Tuning a helical minibinder against an Actinokineospora acetyltransferase

The starting design is a 78-residue minibinder that lays its second and third helices across a loop-rich face of a GNAT family acetyltransferase from Actinokineospora. All structures and changes in binding here come from computer prediction, with nothing measured in the lab.

Target: MTDYSSLEMRVAVPGELNIVLDLMGEAASWLKSIGVDQWQGPFRVERIADGIAAGRVWFAEGKRGVDREVVGTITVDEFADMDFWTEADDLDSALYVHRMAVRREDAGRGIGAFMLEWAAKLGRDHGKSRLRLDANRDNTSLQRYYQRLGWQHVRTVYRSWRPSGALFELPLGPRGS

Starting design: SEVREKFAKMQLVRKRMLELADDDDMRAHIEEMYERLKSKYEAAMATGGIDEELRKKFEKSAKLFLRAYMQILDRSYQ

Modelled complex:
């Protein structure tokens, strides 16, 4: 039984690509089962691998007996998706959250909130005034989830080639808040 | 000048992006981004390229335009 009171963040290292793909694939299968068109195309394996090599990909880990178990993944960087964000959005003011997934058997345990709070701390430590993400336009449960965590809907952008486009941001307080 | 030379390269990038576009929505998005870049170029060239603030804004916009191009290439490169 995983101990969710002791979650820690660890950077992914080269050779751990399969862990990321397993978590994303698991999430994609679940999304398909509930009729949400998210992550149903082939994953961009080389892009994910590049992210790992660059230190942009992280894992949430919990204890299971004497072992540690990866229970979620998140990618955080300074790269705004140019399909959705523009120069008018003050792109340098934010860190961007990509490809967040929680292991399905560990869902509902606050792991997503833990990873997002960790990302908020990272953003504050880097002098950023906000975090940002884009969510599937039609996944209203996911959008409500972010709003319950204090994220603000910025706008929803339709792109015929993207199912994402509901844009959210989380204001970050001064360092030490 | 460096500003004019860089903009000429961005015009080629625009052409390549439009060639890769799948539909009118994507083409319109590419054009919107290009118009923002072109506006920055025109502002910088209106001062003969000597206004450092305007040069930096143009250079930043060009970098973002190239990033959009790289996104399109990544999406097409399967």
């Amino acid at each position: 039984m995983t101990d969710y009171s002791s979650l820690e963040m660890r950077v992914a290292v080269p050779g751990e690509l399969n862990i990321v793909l397993d978590l994303m694939g698991e999430a994609a299968s679940w999304l398909k089962s509930i009729g949400v068109d998210q992550w149903q195309g082939p994953f961009r394996v080389e892009r994910i691998a590049d992210g790992i090599a660059a230190g942009r990909v992280w894992f949430a880990e919990g204890k299971r007996g004497v072992d540690r178990e990866v229970v979620g993944t998140i990618t955080v960087d300074e790269f705004a998706d140019m399909d959705f964000w523009t120069e008018a959005d003050d792109l340098d003011s934010a860190l961007y959250v990509h490809r967040m997934a929680v292991r399905r058997e560990d869902a509902g345990r606050g792991i997503g909130a833990f990873m997002l709070e960790w990302a908020a701390k990272l953003g504050r430590d880097h002098g950023k005034s906000r975090l940002r993400l884009d969510a599937n336009r039609d996944n209203t449960s996911l959008q409500r989830y972010y709003q319950r965590l204090g994220w603000q809907h910025v706008r929803t952008v339709y792109r015929s080639w993207r199912p994402s486009g509901a844009l959210f941001e989380l204001p970050l307080g001064p360092r030490g808040s | 000048s460096e500003v004019r030379e860089k903009f000429a390269k961005m015009q080629l990038v625009r052409k390549r992006m439009l060639e890769l576009a799948d539909d009118d929505d994507m083409r319109a998005h590419i054009e919107e981004m290009y118009e923002r870049l072109k506006s920055k170029y025109e502002a910088a060239m209106a001062t003969g390229g000597i206004d450092e603030e305007l040069r930096k804004k143009f250079e930043k916009s060009a970098k973002l335009f190239l990033r959009a191009y790289m996104q399109i290439l990544d999406r097409s490169y399967q």

The binder's helix 2 rests against target Ser160 and Trp161 through Asp25, Met26 and His29. On helix 3, Leu64, Arg67, Ala68 and Gln71 gather around target Met82. Binder Lys40, Lys60 and Arg75 form salt bridges with target Glu87, Asp92 and Asp83, respectively. Each trial mutates the working design, the best so far, and is compared with it.

1. Problem: What does D25N/S61E/R75K do to the starting design? Solution: It is predicted to diminish binding sharply, leaving no reliable pose. Binder Ser61 had hydrogen-bonded to target Glu87, so a glutamate there may be repelled, though the mutations cannot be judged separately. The starting design stays.

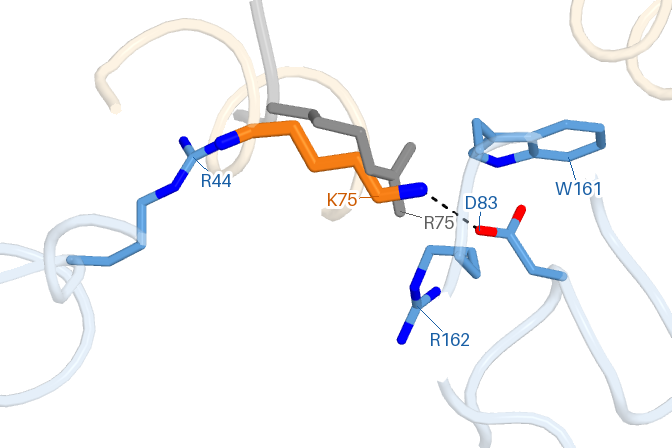
R75K near target Asp83, Trp161 and Arg162, with the old side chain gray, the new one orange and target residues blue. Each close-up shows one of several predicted models, with close polar atoms joined by dashes; the text follows the consensus of the predictions, so the two can differ.

2. Problem: How does M26E/R67L/I72L fare? Solution: Predicted binding falls steeply, and the binder cannot be placed with confidence. Leucine cannot make binder Arg67's hydrogen bonds to the target backbone, and Glu26 puts a charge where methionine met target Trp161. The cause is unresolved, and nothing is kept.

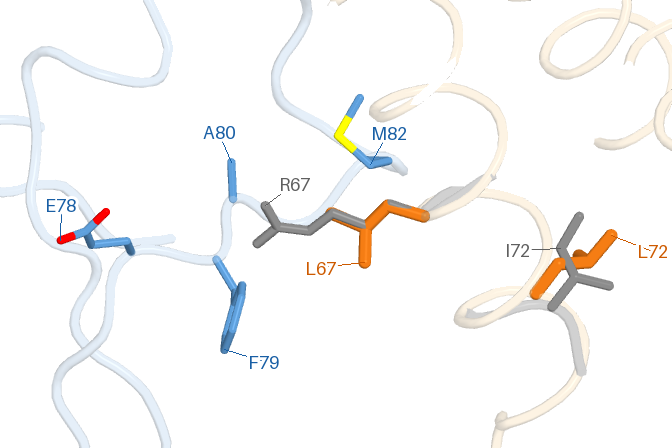
R67L/I72L overlaid on the earlier pose, near target Phe79, Ala80 and Met82.

3. Problem: What follows from M26Q/R36N, both on helix 2? Solution: The pair is predicted to boost binding and enters the working design. Binder Gln26 still lies against target Trp161, while Asn36 trades arginine's contact with target Thr86 for a hydrogen bond to Glu87. That bond may help, but neither mutation is tested alone.

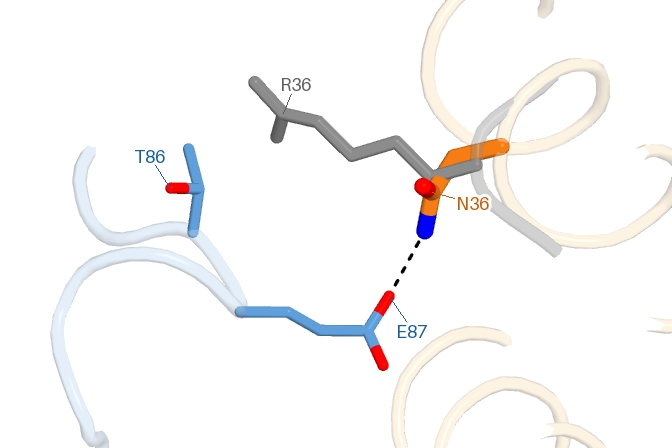
R36N beside target Thr86 and Glu87.

4. Problem: What about D22A, in the loop before helix 2? Solution: A boost in binding is predicted, so the mutation is kept. The aspartate lay against target Trp161, which the alanine only grazes. No new contact explains the gain, though removing a charge from beside the ring may help.

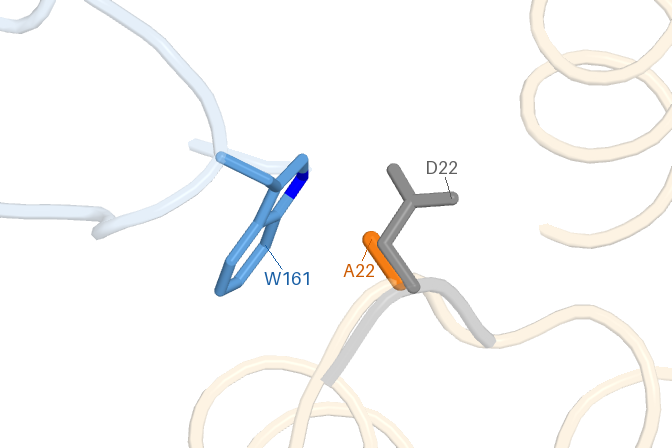
D22A beside target Trp161.

5. Problem: How does helix 3 take L64N/R67L/Y77N? Solution: The set is predicted to diminish binding greatly and is dropped. Binder Leu64 touched target Met82, Glu87 and Leu91, whereas the polar asparagine reaches only Met82. The pose shifts, and binder Asp25 and Ser61 lose their hydrogen bonds to the target.

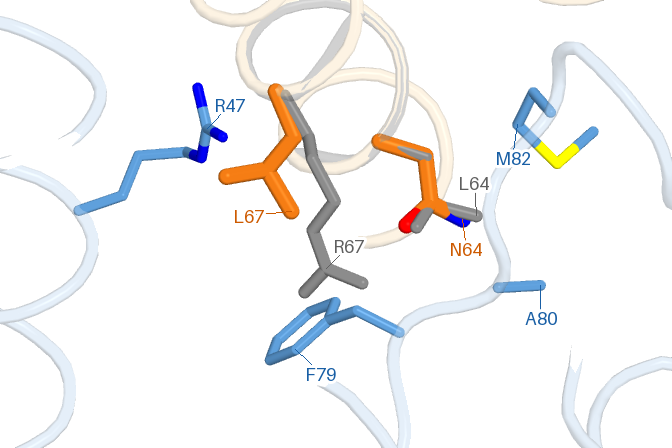
L64N/R67L near target Phe79, Ala80 and Met82, with the old binder overlaid on the new pose.

6. Problem: What is the effect of D25W/M33Y/K60S? Solution: Modelled binding drops heavily, no dependable pose emerges, and the set is discarded. It removes binder Asp25's hydrogen bond to target Ser160 and Lys60's salt bridge to target Asp92, while adding bulky rings. Any of these could contribute.

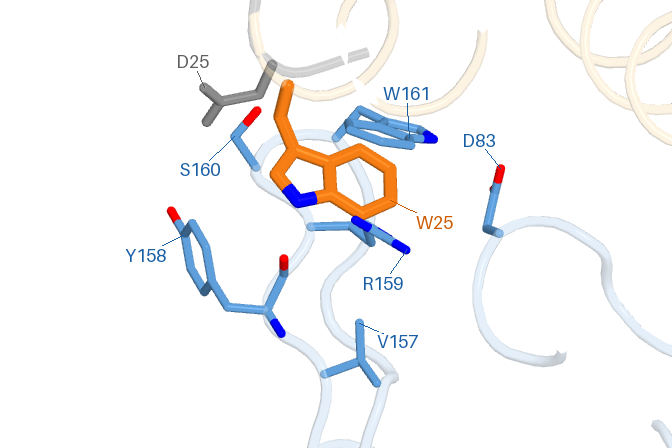
D25W overlaid on the earlier pose, near target Arg159, Ser160 and Trp161.

7. Problem: Where does T47S/R67L/M70K lead? Solution: It is predicted to boost binding and becomes part of the working design. Binder Leu67 nestles against target Phe79 and Met82, where arginine by now touched only Met82. Binder positions 47 and 70 make no lasting contact. A better hydrophobic fit is plausible but unproven, as R67L also appeared in trials 2 and 5.

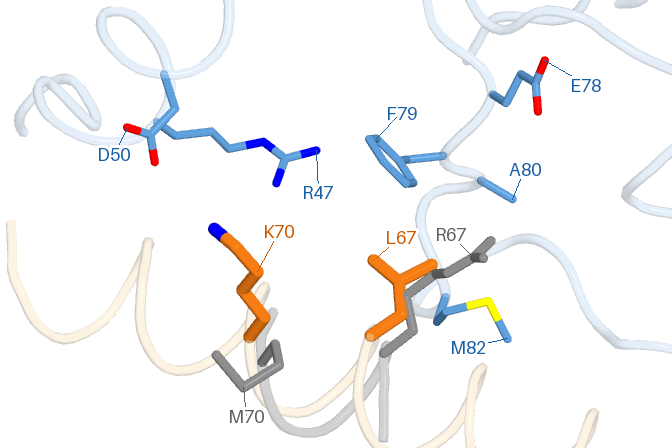
R67L/M70K near target Arg47, Phe79, Ala80 and Met82.

8. Problem: What does A22V/S61L/L64I change? Solution: A large loss of predicted binding rules it out. Binder Ile64 keeps leucine's partners, but Leu61 cannot hydrogen-bond to target Glu87, and binder Lys40's salt bridge to that acid also disappears. Leaving the carboxylate with fewer polar partners may be costly.

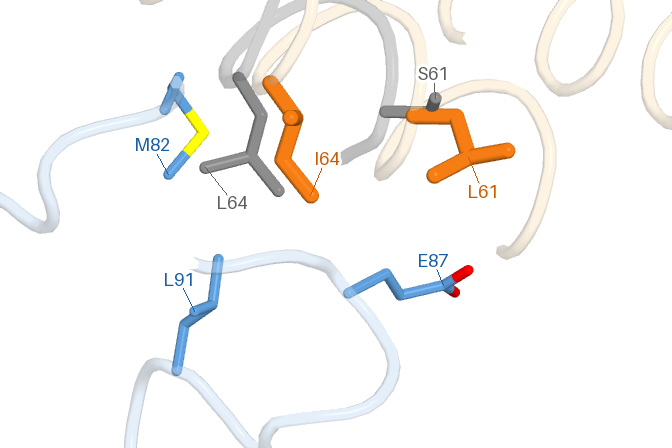
L64I/S61L beside target Met82, Glu87 and Leu91.

9. Problem: How does K40F/L67V compare? Solution: It is predicted to diminish binding and is set aside. Binder Phe40 gives up the salt bridge to target Glu87, and the shorter Val67 merely brushes target Ala80 and Met82, losing Phe79.

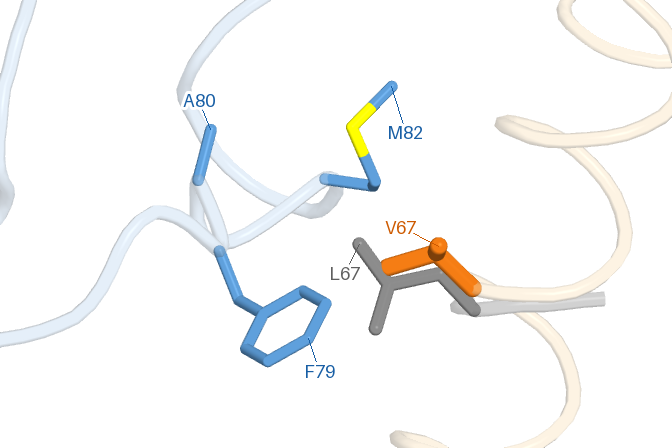
L67V near target Phe79, Ala80 and Met82.

10. Problem: And K40A/K60R/L67V? Solution: Predicted binding again declines, so the working design stands. Binder Arg60 preserves the salt bridge to target Asp92, but Ala40 loses Glu87 and Val67 only skims its neighbours. As in trial 9, the loss could come from position 40, position 67 or both.

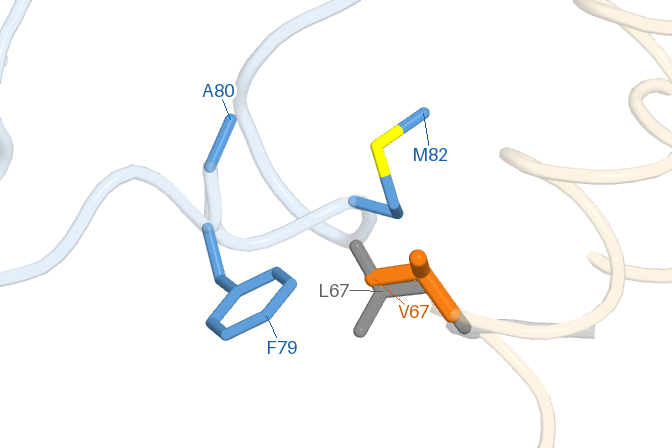
L67V alongside target Phe79, Ala80 and Met82.

11. Problem: What does A68F/R75D/Q78Y do toward the binder's C-terminus? Solution: It is expected to diminish binding severely and is not kept. Binder Asp75 forms salt bridges with target Arg44 and Arg47, but gives up Asp81 and sits near the like-charged Asp83. Binder Leu67 loses target Phe79 and Met82, perhaps displaced by the bulky Phe68.

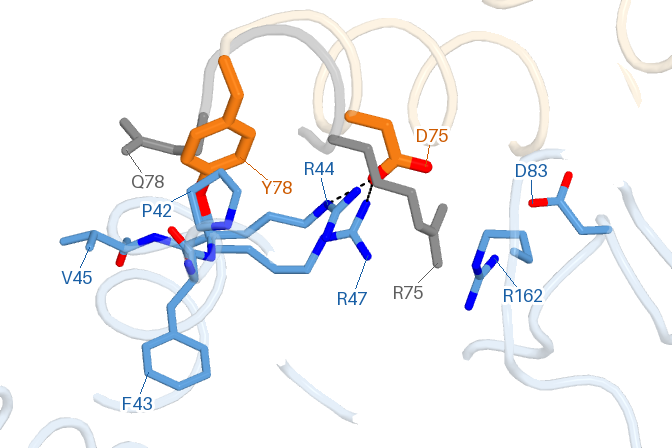
R75D/Q78Y near target Pro42, Arg44, Arg47 and Asp83.

12. Problem: What about R75Y alone? Solution: The tyrosine is predicted to diminish binding, so arginine stays. Binder Arg75 forms a salt bridge with target Asp81 despite the nearby positive charges of Arg44 and Arg162. Tyrosine hydrogen-bonds to Asp81 and Arg162 instead, which seems an inadequate substitute.

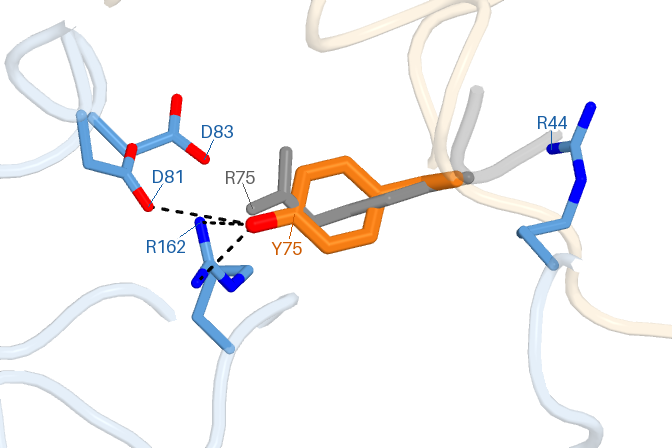
R75Y among target Arg44, Asp81, Asp83 and Arg162.

13. Problem: How does Q26E/L64N turn out? Solution: Computed binding is much weaker, and the pair is dropped. Binder Glu26 hydrogen-bonds to target Trp161 but brings negative charge close to Asp83. Binder Asn64 hydrogen-bonds to target Glu87 yet loses Leu91. Repulsion and reduced hydrophobic contact may both matter.

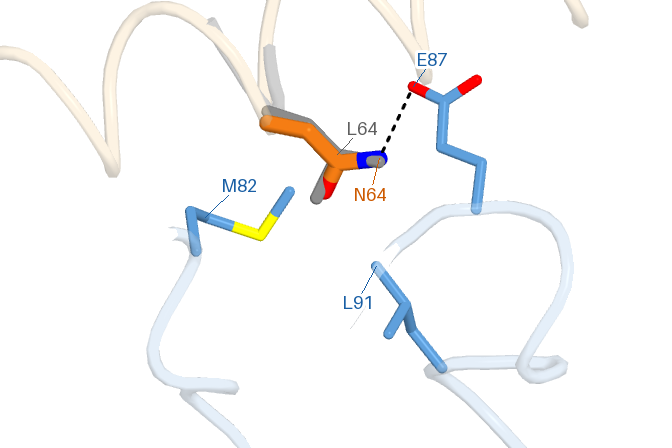
L64N beside target Met82, Glu87 and Leu91.

14. Problem: What does L64R do by itself? Solution: It is predicted to diminish binding sharply, so leucine remains. The arginine gains salt bridges to target Glu87 and Asp92, but binder Leu67 and Ala68 both lose target Met82. A long, charged side chain apparently disturbs hydrophobic contacts worth more than the new bridges.

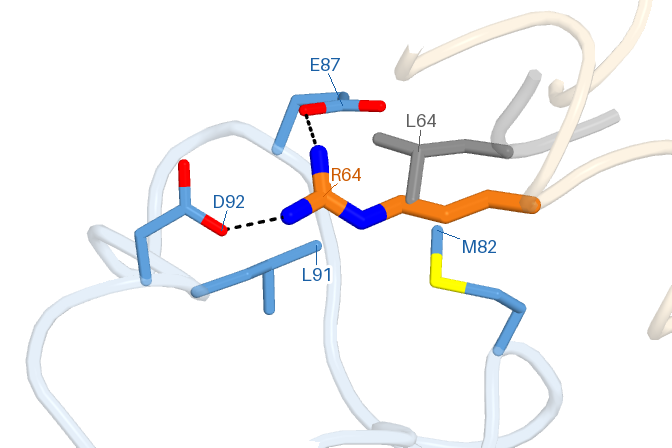
L64R among target Met82, Glu87, Leu91 and Asp92.

15. Problem: What comes of H29F/A68Y? Solution: Weaker binding is predicted, and neither mutation is kept. Binder Phe29 retains histidine's close neighbours but cannot hydrogen-bond to target Arg159 or the Met82 backbone. Binder Tyr68 adds a hydrogen bond to target Asp83, while several polar links to Glu87 and Asp92 vanish.

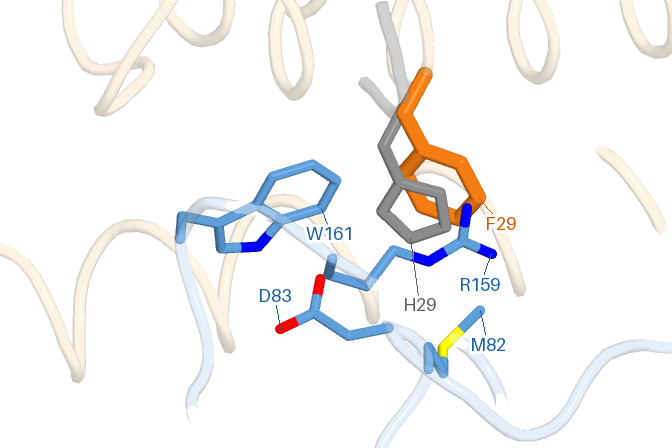
H29F among target Met82, Asp83, Arg159 and Trp161.

16. Problem: How does Q26Y/Q78I perform? Solution: The prediction is a steep fall in binding, and the pair is discarded. Binder Tyr26 still meets target Trp161, and Ile78 keeps target Arg44 but loses Pro42. Such small contact changes do not explain so large a loss.

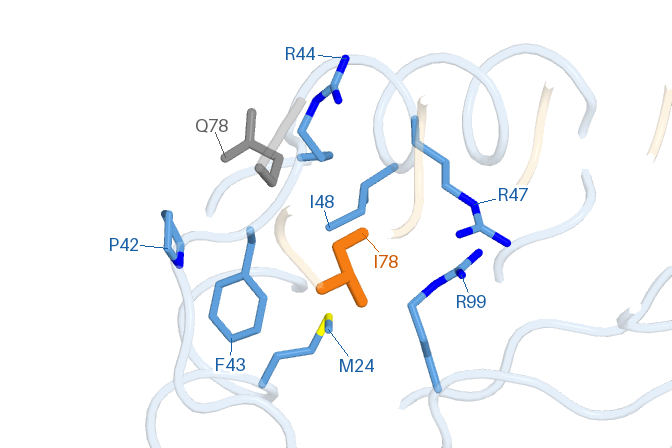
Q78I near target Pro42, Phe43 and Arg44, with the old binder overlaid on the new pose.

17. Problem: What results from A22Q/Q26A/L64F? Solution: It is predicted to diminish binding greatly and is not adopted. Binder Gln22 and Ala26 both touch target Trp161, and Phe64 keeps leucine's partners. Binder Leu67 loses target Phe79, however, so the larger ring may unsettle helix 3, though its effect is not isolated.

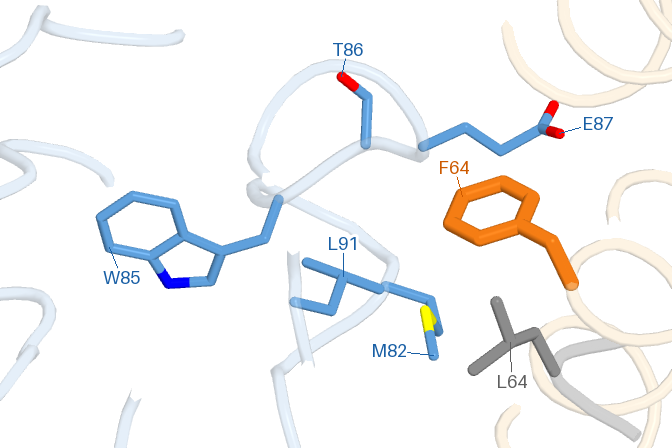
L64F near target Met82, Glu87 and Leu91.

The best design overall comes from trial 7 and carries D22A/M26Q/R36N/T47S/R67L/M70K. Its interface is confidently modelled, and its predicted binding is far stronger than the starting design's.

Final design: SEVREKFAKMQLVRKRMLELAADDDQRAHIEEMYENLKSKYEAAMASGGIDEELRKKFEKSAKLFLLAYKQILDRSYQ

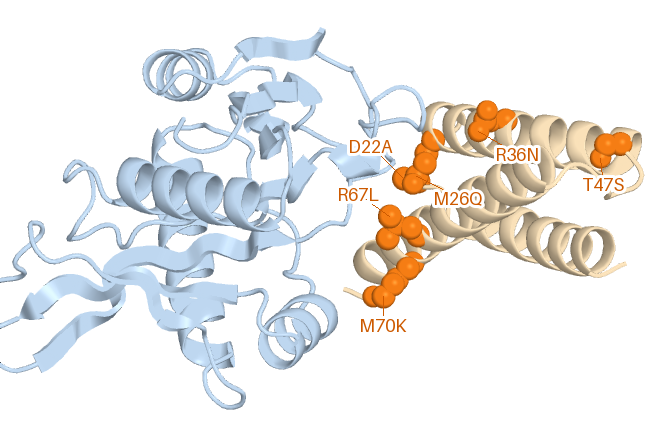
The final complex, with the target pale blue, the binder pale orange and side chains that differ from the start as orange spheres.

The predictions favor a compact hydrophobic patch around target Met82, formed by binder Leu64, Leu67 and Ala68 and extending to target Phe79 and Leu91. Every variant replacing Leu64 fares far worse, although only arginine is tested alone. Valine at 67 and aromatic rings at 68 appear only in poorer combinations.

Around that patch, the predictions favor polar partners: binder Asn36, Lys40 and Ser61 for target Glu87, a positive charge at 60 for target Asp92, and Arg75 for target Asp81. Binder His29 and Gln71 hydrogen-bond to the target backbone. Near target Ser160 and Trp161, the preferred set is binder Asp25, a neutral Gln26 and a small Ala22. Avoid placing acids beside the target's acids, stripping Glu87 of its partners, or trading the hydrophobic fit for extra salt bridges.